Target, UspA domain-containing protein (unclassified Escherichia; the sequence may be one domain of it): MYRNIVIPVNVFSRDDREQAFLHAQFFANVSSGHVHLLGFIPEYLRVLERGYISDMHRFKEGLRGQAVCRLAHIAEQLVLPEGFIHTYVHFGTLPEGIKELAEQQLADVIVLGATQELGFIDMLRQFSVPLLVI
Starting binder, a nanobody of 122 residues: QVQLVESGGGLVQAGGSLRLSCAASGSISSIYAMGWYRQAPGKQRELVAVITRGGIPDYADSVEGRSTISSDNAKNTVYLQLSSLKPEDTAVYYCNALLELPSGLYSFERYWGQGTQVTVSS

A model of the two together, with the target as the first chain:
Amino acid sequence: MYRNIVIPVNVFSRDDREQAFLHAQFFANVSSGHVHLLGFIPEYLRVLERGYISDMHRFKEGLRGQAVCRLAHIAEQLVLPEGFIHTYVHFGTLPEGIKELAEQQLADVIVLGATQELGFIDMLRQFSVPLLVI
Amino acid sequence: QVQLVESGGGLVQAGGSLRLSCAASGSISSIYAMGWYRQAPGKQRELVAVITRGGIPDYADSVEGRSTISSDNAKNTVYLQLSSLKPEDTAVYYCNALLELPSGLYSFERYWGQGTQVTVSS
Repeated sequence: MYRNIVIPVNVFSRDDREQAFLHAQFFANVSSGHVHLLGFIPEYLRVLERGYISDMHRFKEGLRGQAVCRLAHIAEQLVLPEGFIHTYVHFGTLPEGIKELAEQQLADVIVLGATQELGFIDMLRQFSVPLLVI
Repeated sequence: QVQLVESGGGLVQAGGSLRLSCAASGSISSIYAMGWYRQAPGKQRELVAVITRGGIPDYADSVEGRSTISSDNAKNTVYLQLSSLKPEDTAVYYCNALLELPSGLYSFERYWGQGTQVTVSS
């Protein structure tokens, strides 16, 4: 049933994600499913890029590198068989990244942390994939 | 597929220094970042330091100010300089590489070395 689970991850946050990870790995284990971690950069850091056009490319490369490396470390917290944990980094808006990954991987569910900002409620209504807020 | 070979581990007295090396071979063109993790007996493996091919480092708090990661991209080798070593730094140190996969999103695969023992005596 839950063969492909998407979890968005703010890679610069120290928010507790333990409960979301515990539930996701339980669902993946009982379904022989895959967990897809979608790392994203918080909007306030993305907005800072606009002020320095000549340095924009180097600044973006620094953030991307940090995001990639931090997500790889965060993925160590999941306990699943080898080949069942996948990491992706998205540098556009969070809704765009979630939609693109969910469509690409045929996601069955998207797991969101209960402490995340939910100011994207209208975006949630446009998803064709079930949302689980933990 | 990549192969990672660590070297430079050993026995050192507290307050001393070591330099660890990790050479990558195989399908090295896809390597996005390389780094170091460590695992002490009875503990979970933890990040020590990582560096991207573009030279962007990141460090764990536990080694802040006592470690420096650097790379020689021509040799596909990364180095971890550890200084002011303490007995609690005793662990197996593992090299790690992140390889970028082709996709519409930035996706990555991790590879691990065999580990090298670092022992810090008091």

Both chains are numbered sequentially from the first residue shown, so the binder numbers are not those of an antibody scheme. Everything below, structures and outcomes alike, was computed: each mutant was judged from its predicted complex, and nothing was measured.

The starting nanobody sat on a helical stretch of the target around Gly62 to Glu76, the neighboring strand from Thr87 to Val89, and Glu100 and Leu101 on another helix. CDR3 did most of the work. The binder's Tyr106 and Phe108 made backbone hydrogen bonds to the target's Val89 and Thr87, while Leu98 and Leu105 filled apolar spots. Arg110 formed a salt bridge with the target's Glu76, and Asp58 in CDR2 formed one with Arg70. Tyr32 in CDR1 lay against Gly65 and Val68.

The first mutant paired Thr52→Tyr in CDR2 with Tyr106→Phe in CDR3. Thr52 had rested on the target's Gly65; Tyr106 touched Phe91 and bonded to Val89 through its backbone. The pair ranked lower than the start, a predicted loss, and the working design stayed as it was. The model gave no reliable placement for either new side chain. Tyr52 may have been too large for a spot beside Gly65, but the pair can't show which mutation did the harm.

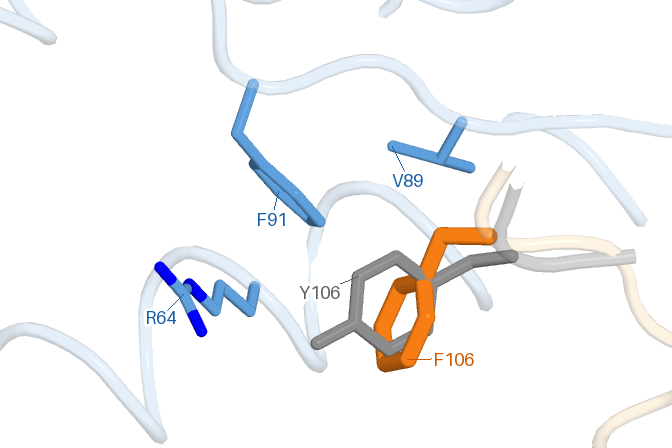
Close-up of Tyr106→Phe with the target's Arg64, Val89 and Phe91; the old side chain is gray, the new one orange and the target's residues blue. Here and below, any dashes link polar atoms that lie close in one sampled model; a bond that most other predictions lack is treated as absent in the text.

Next came a single mutation, Gly104→Lys in CDR3. Gly104 had only grazed the target's Glu100 and Gln104. This was a predicted gain, and the mutant became the working design. Lys104 now lay against Glu100, where its positive charge probably suited the acid. Elsewhere, the binder's Tyr37 picked up Glu76 and Leu105 picked up His90, although Arg110 lost a hydrogen bond to the backbone of Ala72.

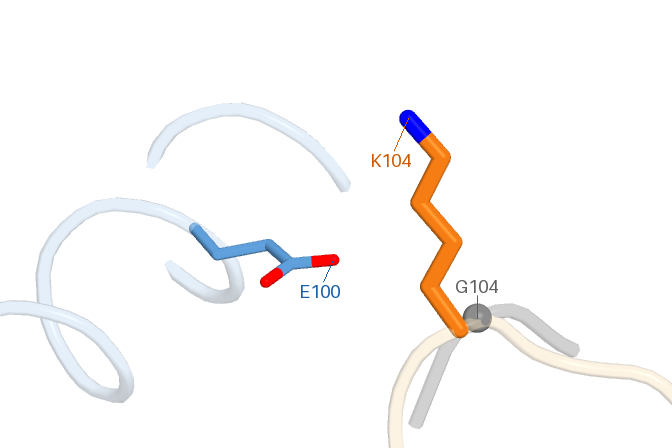
Close-up of Gly104→Lys with the target's Glu100.

The following mutant carried Tyr32→Leu in CDR1 and Phe108→Trp in CDR3. Tyr32 covered the target's Gly65 and Val68. Phe108 sat against Val68 and Val89, and its backbone hydrogen-bonded to Thr87. The mutant ranked far lower, so the working design was kept. Neither new residue was placed with any confidence. Trp is bulkier than Phe and may not have fitted, though the loss of Tyr32's ring could have contributed just as well.

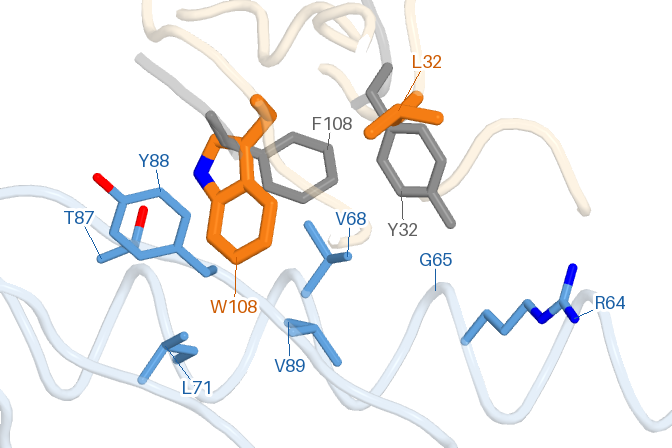
Close-up of Phe108→Trp and Tyr32→Leu with the target's Arg64, Gly65, Val68, Leu71, Thr87, Tyr88 and Val89.

Phe108 changed again, this time to Met, alongside Ile56→Pro in CDR2. Ile56 had touched the target's Gly62, and Phe108 held the same contacts with Val68, Val89 and Thr87 as before. A large predicted loss followed, and the working design did not change. The model was unsure of both new side chains. Met is apolar but has no aromatic ring, and Pro restricts the backbone; either could have mattered.

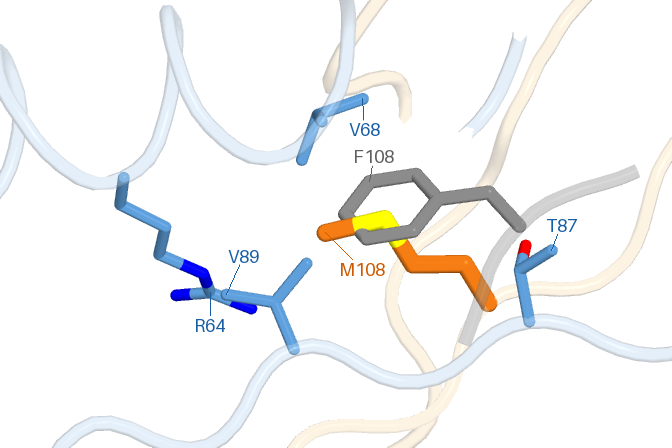
Close-up of Phe108→Met with the target's Arg64, Val68, Thr87 and Val89.

Asp58→Gly was tested by itself. This CDR2 aspartate formed the salt bridge with the target's Arg70. On its own, the mutation ranked far lower, and the working design stood. Gly has no side chain, so it could not replace that charge pairing, which is the likeliest reason for the loss. The predicted pose around it was no longer trustworthy either.

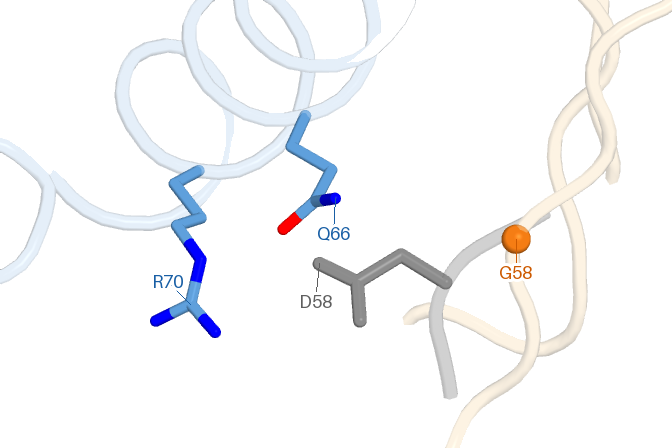
Close-up of Asp58→Gly with the target's Gln66 and Arg70.

Another double mutant joined Ala33→Asn in CDR1 to Phe108→Tyr in CDR3. Ala33 made only slight contact with the target's Cys69, whereas Phe108 still met Val68 and Val89 and bonded to Thr87. Here too the predicted loss was large, leaving the working design in place. No dependable position emerged for Asn33 or Tyr108. Both are larger than the residues they replaced, so crowding is a fair guess, but the blame can't be divided.

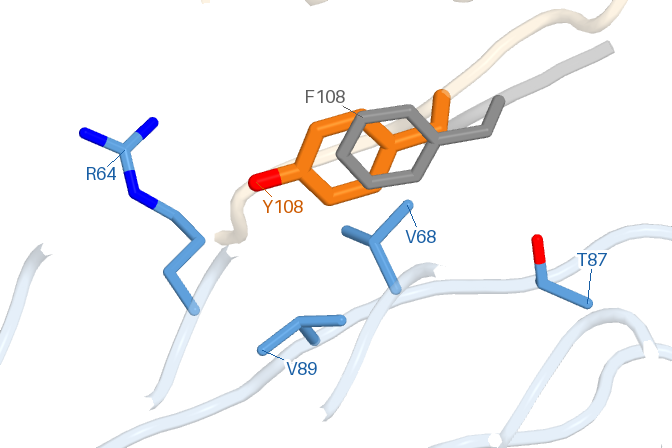
Close-up of Phe108→Tyr with the target's Arg64, Val68, Thr87 and Val89.

Val50→Tyr in CDR2 and Ser107→Arg in CDR3 were then made together. Val50 rested on the target's Cys69, and Ser107 on Tyr88. This mutant ranked far higher and became the working design. Arg107 kept Tyr88 and added a hydrogen bond to His86. Tyr50 still touched Cys69, now with a larger, aromatic side chain. Ile56 also reached Glu61, and Arg110 reached Ala72. The added reach of both side chains plausibly helped, but the gain belongs to the pair.

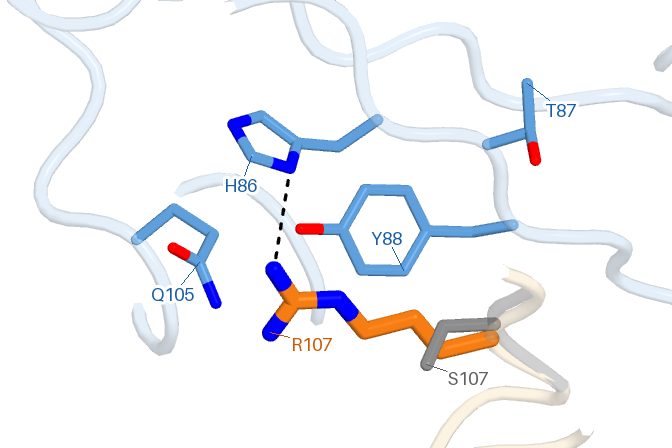
Close-up of Ser107→Arg with the target's His86, Thr87, Tyr88 and Gln105.

From there, Ala33→Val was combined with Arg107→Asn. Ala33 still barely met the target's Cys69, while Arg107 held His86 and Tyr88. The mutant fell far below the working design, which was retained. Val33 did settle against Cys69, and Tyr50 gained contacts with Gly65 and Gln66. Against that, Asn107 kept Tyr88 but lost the hydrogen bond to His86, and the binder's Leu47 and Trp112 let go of His73 and Glu76. Asn is shorter than Arg, which may explain the lost bond; the contacts alone don't account for so large a drop.

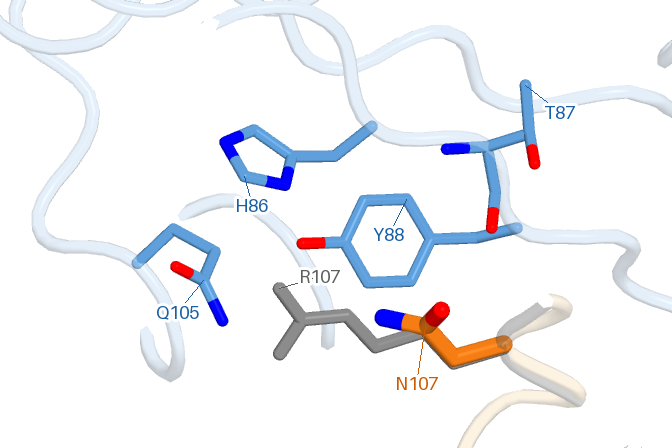
Close-up of Arg107→Asn with the target's His86, Thr87, Tyr88 and Gln105.

The next pair was Asp58→Ser with Phe108→His. In this working design, Asp58 was modelled against the target's Gln66, with no salt bridge to Arg70 listed. Phe108 touched Val68 and bonded to Thr87 through its backbone. The two designs came out about level, and the mutation pair was not carried forward. Ser58 made no steady contact, but His108 kept everything Phe108 had. His is aromatic and no larger than Phe, which may be why it was accommodated.

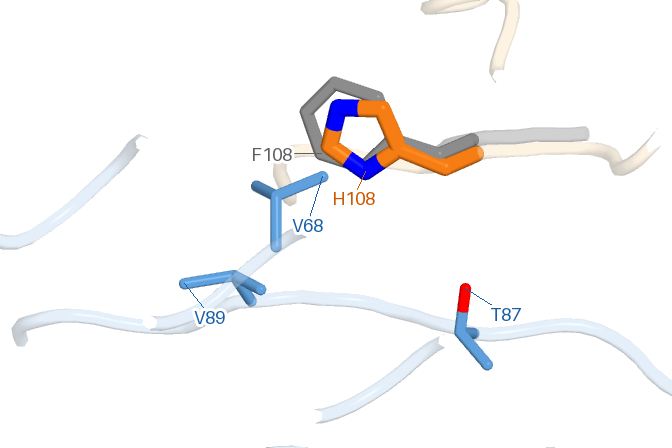
Close-up of Phe108→His with the target's Val68, Thr87 and Val89.

Tyr50→Glu was a single mutation at the CDR2 position that rested on the target's Cys69. It ranked far lower, and the working design remained. The model could not place Glu50 reliably. Swapping an aromatic ring for a negative charge probably suited this patch badly, since Cys69 offers no positive partner.

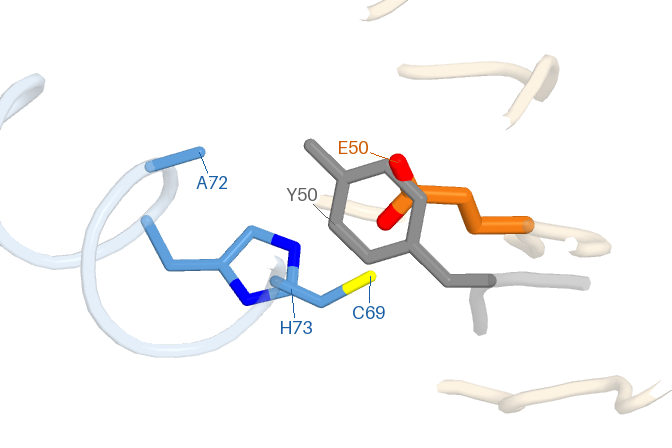
Close-up of Tyr50→Glu with the target's Cys69, Ala72 and His73.

Ile56→Leu and Arg110→Thr came as a pair. Ile56 lay on the target's Arg58 and Glu61; Arg110 touched Ala72 and Ala75 and held the salt bridge with Glu76. The result was a predicted loss, and the working design went on unchanged. Leu56 kept Glu61 but not Arg58, Thr110 found no steady partner, and Tyr106 lost its side-chain contact with Val89. Thr carries no charge to pair with Glu76, a likely part of the cost, though Leu56 may share it.

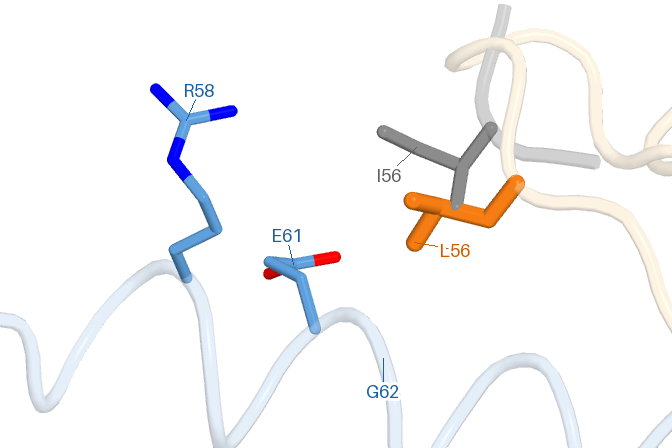
Close-up of Ile56→Leu with the target's Arg58, Glu61 and Gly62.

Tyr50→Val was then joined by Lys104→Gly, returning both positions to their starting residues while Arg107 stayed. Tyr50 rested on the target's Cys69 and Lys104 on Glu100. Together they caused a large predicted loss, so the working design kept Tyr50 and Lys104. Neither replacement had a dependable pose. Val is smaller than Tyr, and Gly gives up the charge near Glu100; the mutant doesn't separate these effects.

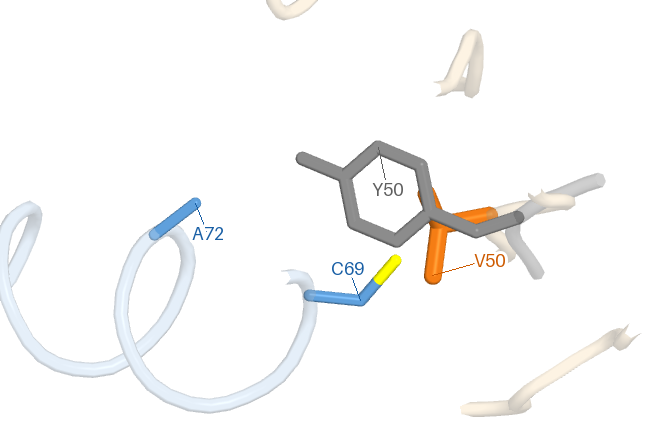
Close-up of Tyr50→Val with the target's Cys69 and Ala72.

Gly54→Arg in CDR2 was paired with Tyr106→Phe, a mutation seen once before. Gly54 scarcely met the target's Glu61, and Tyr106 touched Val89 and Phe91 while its backbone bonded to Val89. The mutant ranked higher and became the working design. Arg54 formed a salt bridge with Glu61, a natural match of opposite charges. Phe106 kept its contacts and added Val68, Tyr50 gained Ala72, and Phe108 gained Leu71 and Ala72. The two mutations share the credit.

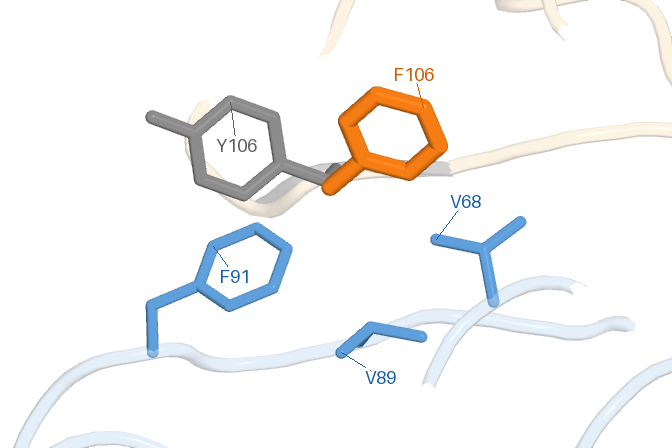
Close-up of Tyr106→Phe with the target's Val68, Val89 and Phe91.

Lys104→Gly returned, now with Phe108→Asp. Lys104 lay on the target's Glu100; Phe108 was nestled among Val68, Leu71, Ala72 and Thr87, with its backbone bonded to Thr87. Ranking put this mutant far lower, and the working design was kept. Neither residue was placed convincingly. A charged Asp is a poor match for that mostly apolar pocket, although losing Lys104 may also have hurt.

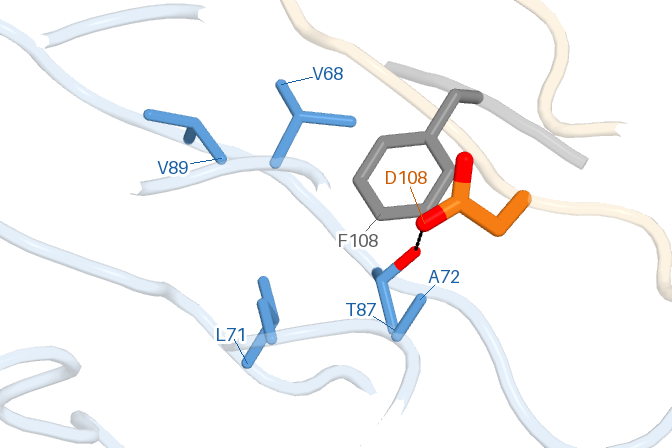
Close-up of Phe108→Asp with the target's Val68, Leu71, Ala72, Thr87 and Val89.

The last mutant was Ser103→Asp in CDR3, where Ser103 hydrogen-bonded to the target's Gln104. It ranked level with the working design and was not adopted. Asp103 made the same hydrogen bond, which fits the lack of change: both side chains are small and polar.

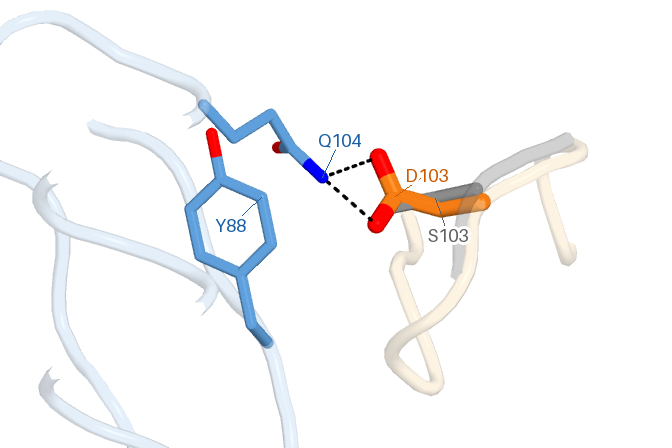
Close-up of Ser103→Asp with the target's Tyr88 and Gln104.

The best design overall was therefore the Gly54→Arg, Tyr106→Phe mutant, which also carried Tyr50, Lys104 and Arg107. It ranked far higher than the start, with a confident predicted interface.

Final binder: QVQLVESGGGLVQAGGSLRLSCAASGSISSIYAMGWYRQAPGKQRELVAYITRRGIPDYADSVEGRSTISSDNAKNTVYLQLSSLKPEDTAVYYCNALLELPSKLFRFERYWGQGTQVTVSS

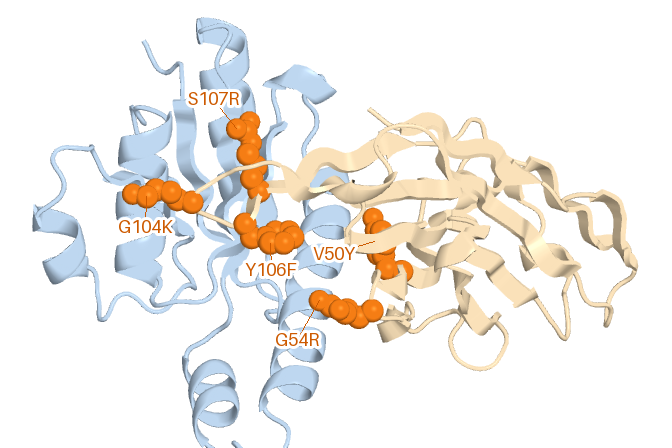
The whole final complex, with the target in pale blue, the binder in pale orange and the side chains that differ from the start as orange spheres.

For this target, the predictions favored an apolar, aromatic core ringed by well-placed charges. At the center, position 108 wanted an aromatic side chain no larger than Phe: His held level, while Trp, Met, Tyr and Asp all appeared in mutants that fell far, each with a partner that may share the blame. Phe106 suited Val68, Val89 and Phe91 in the final design, though it had also been part of the losing first pair. Leu98 and Leu105 supplied further apolar contact and were never varied.

Around that core, the target's acids favored basic partners. Lys104 near Glu100 has the clearest support, because it gained alone. Arg54 with Glu61 and Arg110 with Glu76 fit the same pattern, but were tested only in pairs. Arg107, reaching His86 and Tyr88, arrived with Tyr50, so their shares are unknown. Position 50 favored Tyr, and Glu there was costly by itself. Asp58 is worth keeping near Arg70: Gly alone was costly, although Ser beside His108 later held level. Position 103 accepted either Ser or Asp.

The predictions advise against acids in the apolar patch and against giving up the basic residues that face Glu100 and Glu76. More tentatively, since the evidence comes only from pairs, they favor keeping Tyr32, Ala33, Thr52 and Ile56 as they are.